# Editing a nanobody against a bS18 acetyltransferase

The target was [ribosomal protein bS18]-alanine N-acetyltransferase from Hungatella.

Target sequence: MLREMIPETDMDCVAEMETQCFSDPWTPEMILDSHRTGLDTWLILEEEDEASGYCVFRTIAGEAELLRIGVRPPLRGLGYGKKLMDGVVENSRKNGVTAITLEVREGNTPARSLYKSYGFKEECLRSDYYRDPKEDAVIMWNREISNIYH

Starting nanobody, numbered sequentially along the chain: AVQLQASGGGFVQPGGSLRLSCAASGFTLSSYIIGWFRQAPGKEREFVSAIRWGDGKTYYADSVKGRFTISRDNSKNTVYLQMNSLRAEDTATYYCAAWPSVGSGLPGGPYYWGQGTQVTVSS

In silico complex, binder last:
């Protein structure tokens, strides 16, 4: 079940998932700051009364960027990334978004395959974008959000 | 390091005008969106207006459309917010913020904030 984050009740949970998913996690203050702008949408995936994953995307004038997507490490490989992406795309279409971009580690073949299945295309590489380890990023775009089922 | 310096706040009567400035340094502006948020006492921070530096595209909250105009000066690395027809409800601390433009090739991330400048609209 996918729902929007409620900072007053979800902050500890989201901050915990950040530390489990990323070596450079956003702090609770940064998460709250992001939410307060009104430009950033935070979604939480709940399965069996427990938060299993989350994502955040930033939208302005019909264009969005997927900033973070995370599934708790023990729960990976169960299709939860797909559920989160369904939410990103559905929310974006409802809000008139026509294009979405993201960055992904070059070596993350599962994530790149997932994004391609949602109509994202690989458009460029950014050298040494990621740290620990150093790795290039693949920049992907879906510029036809309204037509993702083509 | 990214630095933003907001200025131009003050006191003005209802119906009056002010112009806010946000001087930016420490980054390549063509890859950024720069804009304004405001926060009144006891209220949450809210989006006001932004400009995408690279192509000049502008964005406005509905509450300020037609009254506020955002612009940029490339030679001074400065964003301006011209605020006309000011109302008591526009009273707030105004903050300049910057974040990477969508598809710029910069990592997406948190917002960078300048210090606030006070705008007070009162008779």
């Amino acid at each position: 079940m996918l729902r929007e984050m409620i900072p007053e009740t979800d902050m500890d949970c989201v901050a915990e998932m950040e530390t489990q998913c990323f070596s450079d996690p956003w702090t609770p203050e940064m998460i709250l700051d992001s939410h307060r702008t009104g430009l950033d949408t935070w979604l939480i995936l709940e399965e069996e009364d427990e938060a299993s994953g989350y994502c955040v995307f930033r939208t302005i004038a019909g264009e969005a960027e997927l900033l973070r997507i995370g599934v708790r490490p023990p729960l990976r490989g169960l299709g939860y990334g797909k559920k989160l992406m369904d939410g990103v795309v559905e929310n974006s279409r409802k809000n008139g978004v026509t294009a979405i971009t993201l960055e992904v580690r070059e070596g993350n073949t599962p994530a790149r395959s997932l994004y391609k299945s949602y109509g994202f295309k690989e458009e460029c590489l950014r050298s040494d974008y990621y740290r620990d380890p150093k790795e290039d990023a693949v920049i992907m775009w879906n510029r036809e959000i309204s037509n993702i089922y083509h | 390091a990214v630095q933003l310096q907001a200025s131009g706040g003050g006191f003005v009567q209802p119906g009056g005008s002010l112009r806010l400035s946000c001087a930016a340094s420490g980054f390549t502006l063509s890859s950024y969106i720069i804009g304004w948020f405001r926060q009144a006492p006891g209220k949450e921070r809210e989006f006001v207006s932004a400009i995408r530096w690279g192509d000049g595209k502008t964005y406005y909250a509905d509450s300020v459309k037609g009254r506020f105009t955002i612009s940029r000066d490339n030679s001074k690395n400065t964003v301006y917010l011209q605020m006309n027809s000011l109302r008591a409800e526009d009273t707030a601390t105004y903050y300049c913020a910057a974040w990477p433009s969508v598809g710029s090739g910069l990592p997406g991330g948190p917002y960078y904030w300048g210090q606030g400048t006070q705008v007070t609209v009162s008779s």

All structures and outcomes here were computed, and none was measured in an experiment.

## Y111T

In the starting design, the first reference, CDR3 residue Y111 lay against target S34, T37, D40 and R58 and hydrogen-bonded to the last three. Y111T was predicted to make a far poorer binder. The mutant could not be placed reliably on the target, perhaps because threonine was too short to anchor it.

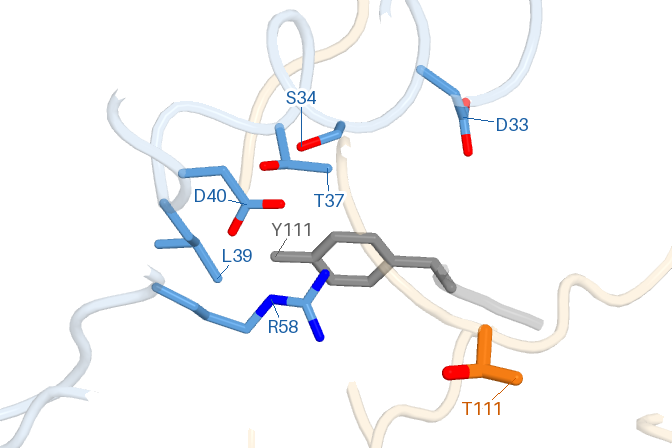
Y111T is overlaid on the reference pose near target T37, D40 and R58, with the old side chain gray, the new one orange and target residues blue. These views use one predicted model apiece and draw its polar contacts as dashes; the text follows the consensus of the predictions, so the two can differ.

## L106I and P110K

In CDR3, L106 grazed target E103 and Y129, while P110 rested on target W26 and M30. Together, L106I and P110K appeared to favor predicted binding, and both were kept. K110 retained the contact with target M30, I106 brushed target Y129, and framework F47 reached target I60. These contacts did not clearly explain the gain.

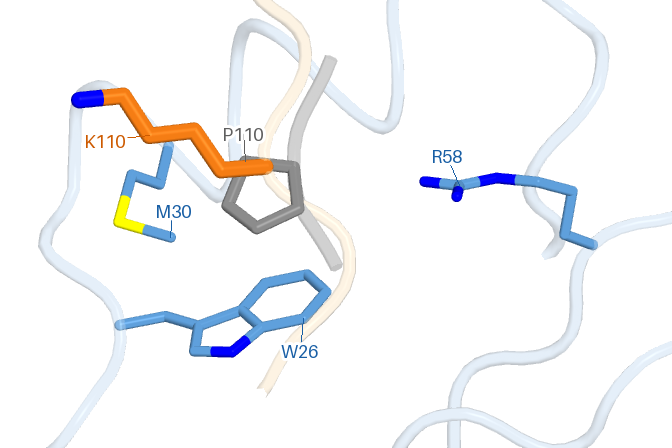
P110K is shown with target W26, M30 and R58.

## G108V

Binder G108 only skimmed target W26. Following G108V, the nanobody was expected to bind more tightly, and this mutant became the reference. Valine met target L67, and its backbone hydrogen-bonded to target Y129. Binder P100 and V102 gained backbone bonds to target R58 and E65, respectively, although binder residues 109 to 111 lost some contacts. A compact hydrophobic side chain probably helped seat the loop.

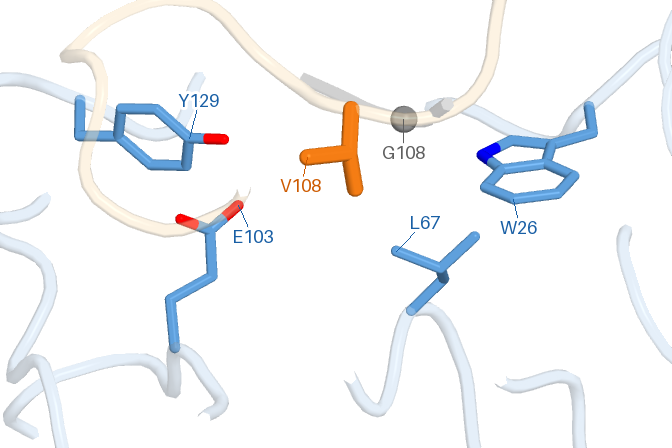
G108V is shown with target W26, L67 and Y129.

## Y59P and Y111K

Y59, in CDR2, covered target I60 and A61, while binder Y111 bonded to target D40 and R58. Against the reference, Y59P with Y111K was predicted to leave a much poorer binder. Proline lost target A61, and lysine merely grazed the nearby target helix. Losing the tyrosine contacts apparently outweighed a new salt bridge from binder R52 to target E63.

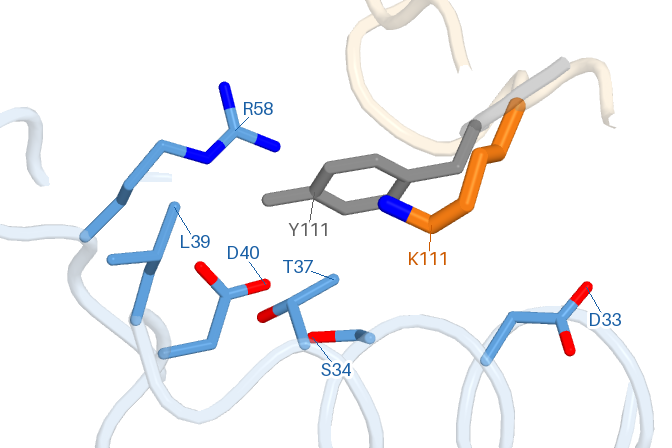
Y111K is shown with target D33, S34, T37, D40 and R58.

## G103P and G109P

The backbone of binder G103 hydrogen-bonded to target E103 and R126, while binder G109 brushed target W26 and M30. As a pair, G103P and G109P strongly disfavored modelled binding. P103 traded those bonds for contact with target I139 and W141, P109 met target W26, and binder V102 lost much of its hold. Either proline may have forced an unsuitable backbone shape.

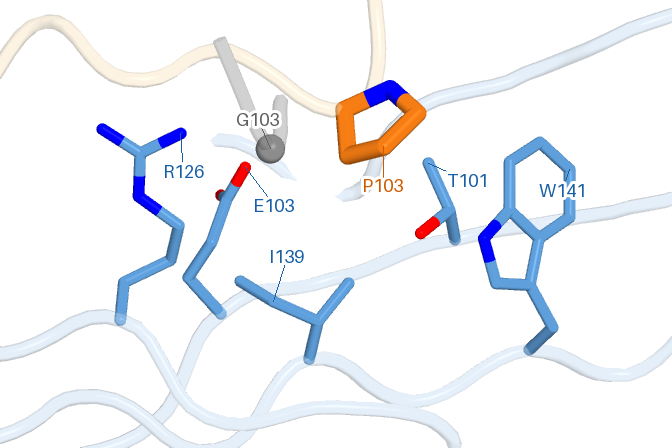
G103P is shown with target E103, R126, I139 and W141.

## G105A, P107S and V108I

Binder G105 grazed target R126 and Y129, while binder P107 and V108 leaned on target Y129 and L67, respectively. After G105A, P107S and V108I, much weaker binding was expected. Isoleucine kept target L67 and added W26, but the firm contacts of these positions with target Y129 disappeared, as did the backbone bonds of binder P100 and V102. The loop probably sat less well, though no single edit could be blamed.

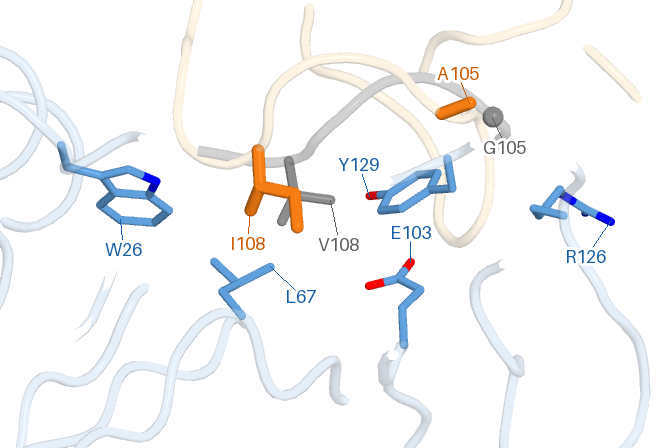
V108I and G105A are shown with target W26, L67, R126 and Y129.

## Y59W and Y111F

Binder Y59 contacted target I60 and A61, and binder Y111 hydrogen-bonded to target D40 and R58. Y59W with Y111F was predicted to give a far poorer binder than the reference. Tryptophan kept both partners, whereas phenylalanine touched target T37 and R58 without hydrogen bonds. The missing hydroxyl was a plausible cause, although the edits were not separated.

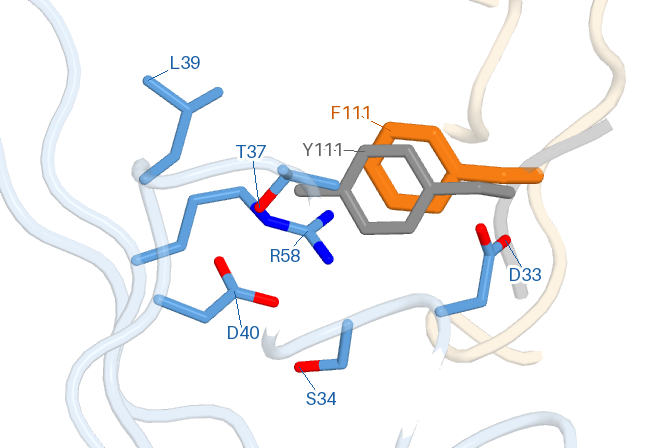
Y111F is shown with target T37, D40 and R58.

## S101G, V108S and Y111N

Binder S101 skimmed target E65, binder V108 met target L67, and binder Y111 linked target D40 and R58. In combination, S101G, V108S and Y111N sharply disfavored computed binding. The pose shifted, leaving glycine without a steady partner, serine with only glancing contacts, and asparagine bonded to target D33. The smaller side chains probably could not hold the loop in place.

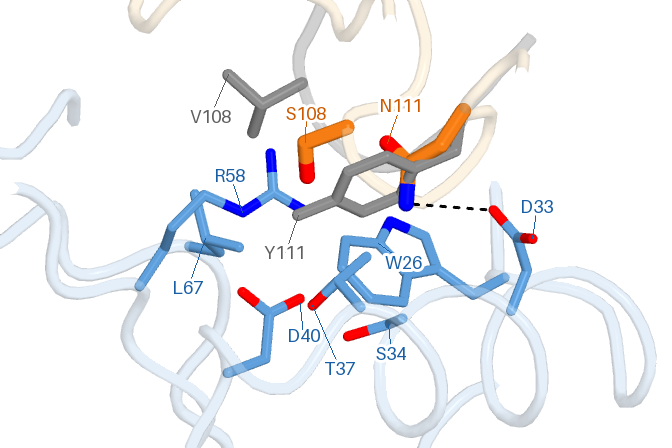
Y111N and V108S are shown with target D33, D40, R58 and L67.

## Y59L and G109P

Binder Y59 spanned target I60 and A61, while binder G109 scarcely met target W26 and M30. Following Y59L and G109P, the mutant was expected to bind far less tightly. Leucine kept only target I60, and proline again rested on target W26. Both mutants containing G109P fared badly, hinting at backbone strain, but losing the aromatic ring could also have mattered.

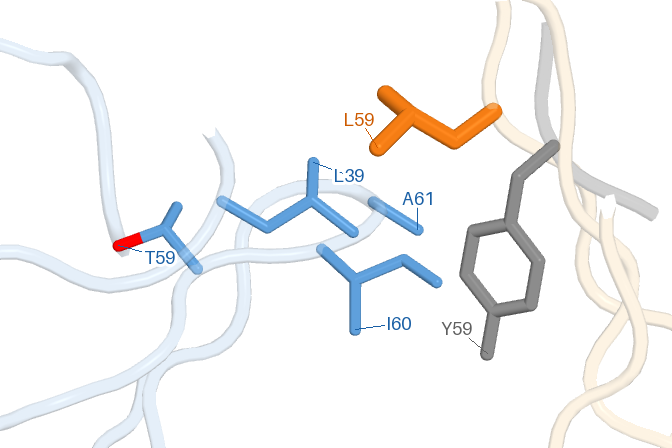
Y59L is shown with target I60 and A61.

## G105K

Binder G105 had only faint contact with target R126 and Y129. G105K was predicted to leave the nanobody a much poorer binder. Lysine merely brushed target S127 and Y129, while binder P100 and V102 lost their backbone bonds to the target. Glycine likely mattered for the loop shape it allowed, so sparse contact was no sign of a freely editable position.

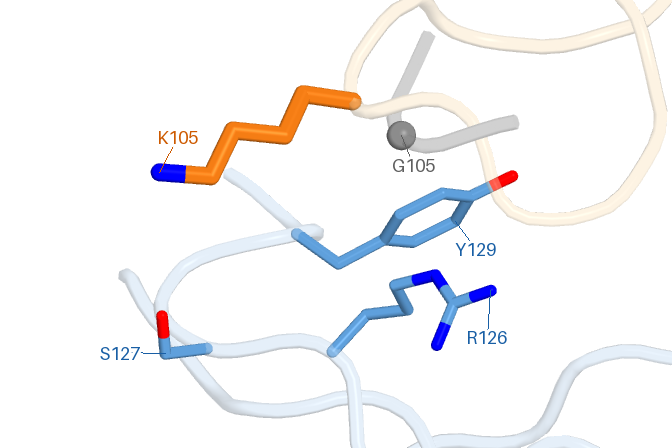
G105K is shown with target R126, S127 and Y129.

## I106L

In the reference, the backbone of binder I106 bonded to target Y129. On its own, I106L appeared neutral for predicted binding, and isoleucine stayed. Leucine made no lasting contact and binder P107 left target Y129, but binder V108 gained a possibly compensating backbone bond to target R58. This reversal suggested that P110K had supplied the earlier paired gain, though the loop had since changed.

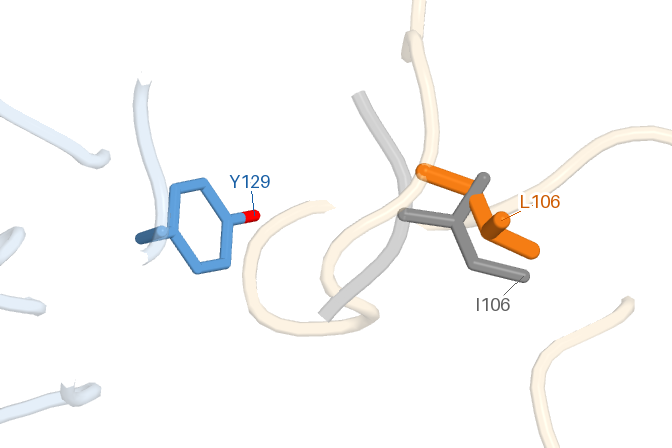
I106L is shown with target Y129.

## V102N and V108M

Binder V102 nestled among target E65, T101, L102 and E103, and binder V108 contacted target L67 and Y129. With V102N and V108M, binding was expected to weaken greatly. Asparagine held only target T101, with a hydrogen bond, and methionine only target L67. The polarity of the first or the length of the second may have unseated the loop.

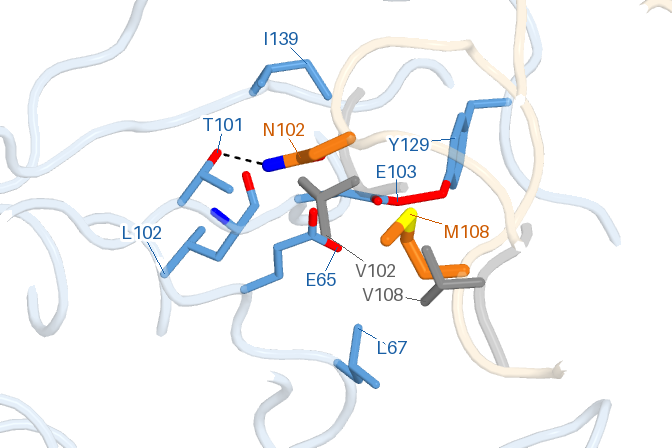
V102N and V108M are shown with target E65, L67, T101 and L102.

## K110Q

Binder K110 by now only grazed target M30. K110Q was predicted to leave binding about unchanged and was not kept. Glutamine settled more closely against target M30, and the even result suggested that positive charge was unnecessary here.

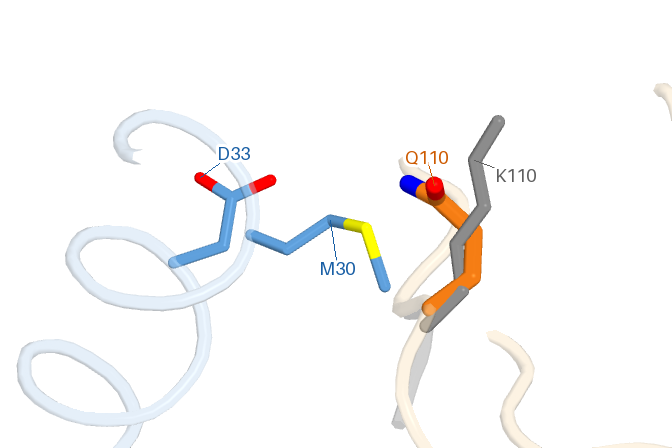
K110Q is shown with target M30 and D33.

## P100A, I106V and V108P

Backbone bonds joined binder P100 to target R58, and binder I106 and V108 to target Y129. Taken together, P100A, I106V and V108P appeared to favor modelled binding, and all three entered the reference. Alanine kept the bond to target R58. P108 also bonded to that arginine through its backbone and still met target L67, while V106 only brushed target Y129. Moving the proline may have stiffened the loop in a more useful place, but no edit was isolated.

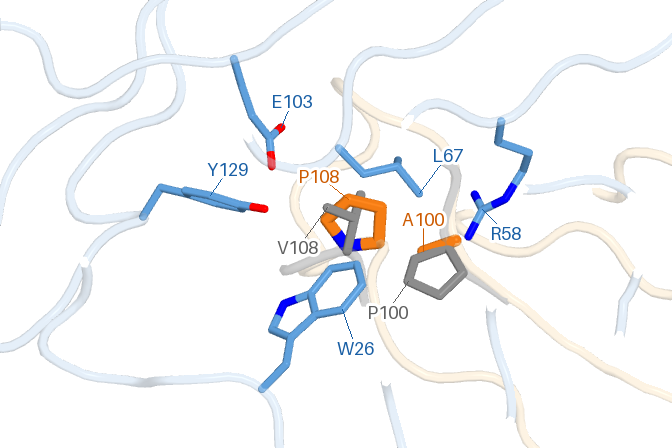
V108P and P100A are shown with target R58, L67 and Y129.

## Y111Q

Binder Y111 still lay on target S34, T37 and D40, bonding to target D40 and R58. After Y111Q, far weaker binding was expected. Glutamine contacted target D33 instead, and binder A100, V102 and P107 each lost a contact. Polarity without the ring's shape and reach seemed insufficient.

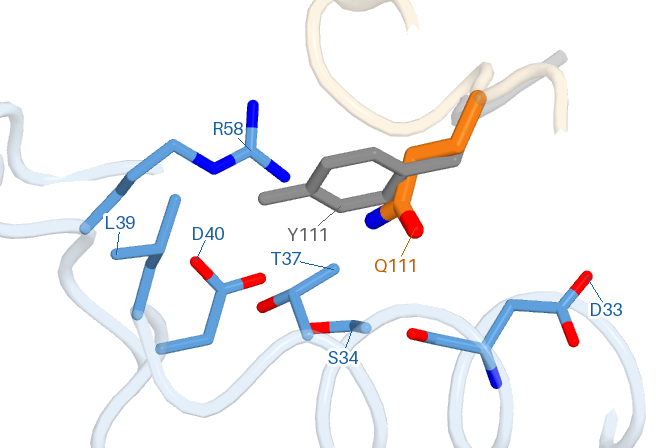
Y111Q is shown with target D33, D40 and R58.

## K57N and S101N

K57, in CDR2, formed a salt bridge with target E63, and binder S101 skimmed target E65. K57N with S101N was predicted to bind about as well as the reference, which stood. N57 had no steady partner, and N101 only grazed target R58 and E65. The salt bridge seemed dispensable, unless the second edit masked its loss.

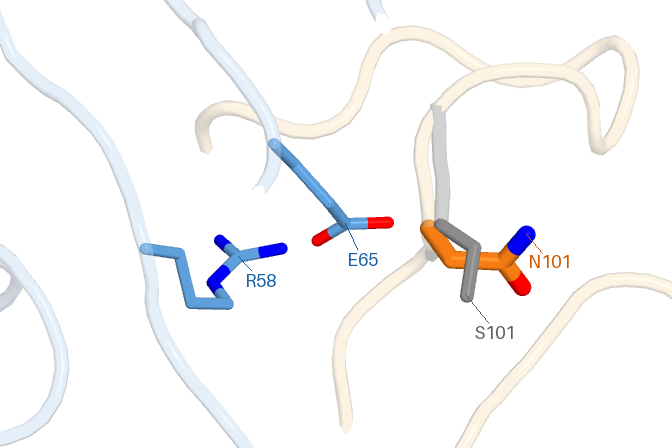
S101N is shown with target R58 and E65.

## K57H

K57H replaced the same binder lysine that paired with target E63. Alone, it appeared neutral for computed binding and was not carried forward. Histidine made no stable contact, again suggesting that the bridge contributed little, as is common when water competes for charged groups.

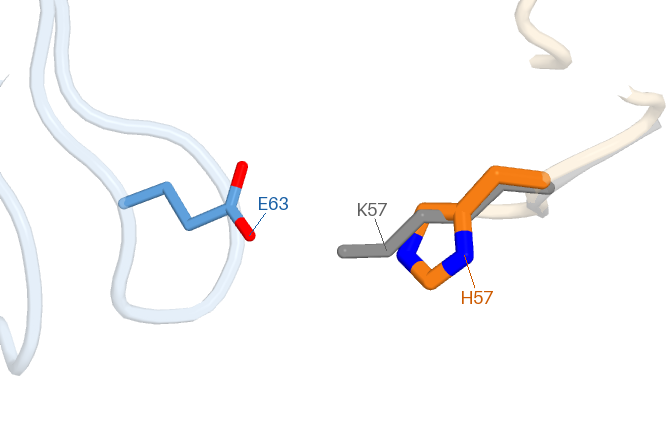
K57H is shown with target E63.

## W99F and V106F

In CDR3, W99 lay across target L39, R58 and I60, while V106 brushed target Y129. Following W99F and V106F, the mutant was expected to bind less tightly, and the reference stood. F99 no longer reached target L39, F106 added no firm contact, and binder P107 lost target Y129. Either the smaller ring at 99 or the added bulk at 106 could have been responsible.

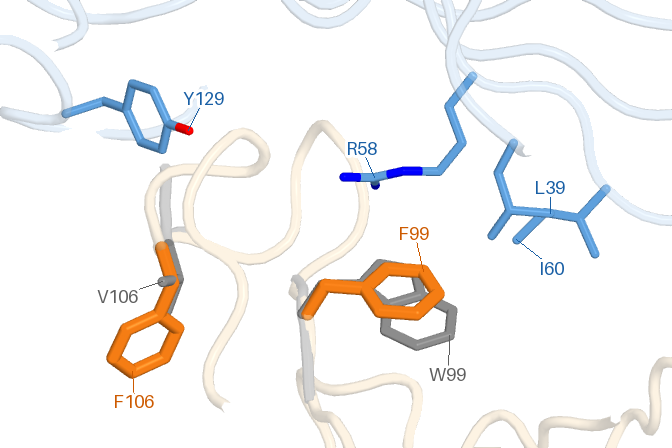
W99F and V106F are shown with target L39, R58, I60 and Y129.

## The design with P100A, L106V, G108P and P110K

The best design carried these four net edits and was predicted to bind far better than the start, with a confidently modelled interface.

Final sequence: AVQLQASGGGFVQPGGSLRLSCAASGFTLSSYIIGWFRQAPGKEREFVSAIRWGDGKTYYADSVKGRFTISRDNSKNTVYLQMNSLRAEDTATYYCAAWASVGSGVPPGKYYWGQGTQVTVSS

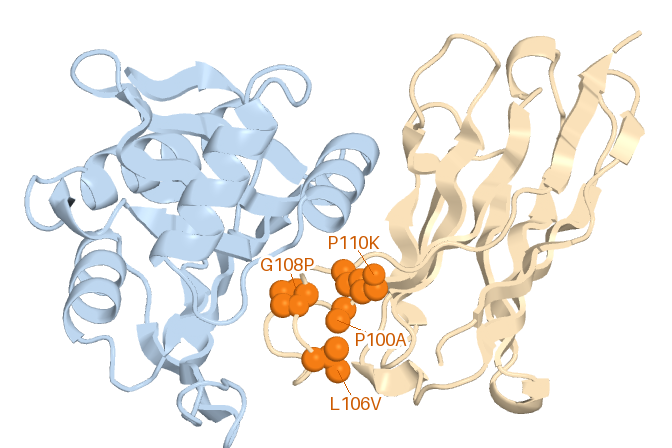
The final complex is shown with the target pale blue, the binder pale orange and side chains that differ from the start as orange spheres.

The predictions most clearly favored tyrosine at binder position 111, with its ring against target S34 and T37 and hydrogen bonds to target D40 and R58. They also favored keeping aromatic binder Y59 and W99 around target I60, and compact binder V102 against the target strands, although these were only edited in combinations. Framework F37, F47 and W113 covered target T37 and L39 but were never varied.

Elsewhere in CDR3, the models preferred valine or proline at 108 against target L67, P107 against target Y129, and a backbone able to bond to target R58, E65, E103 and R126. Binder positions 57 and 110 tolerated losing their charge, and 106 accepted similar aliphatic residues. The predictions argued against replacing binder Y111, adding bulk at binder G105 and, less certainly, putting proline at binder G103 or G109.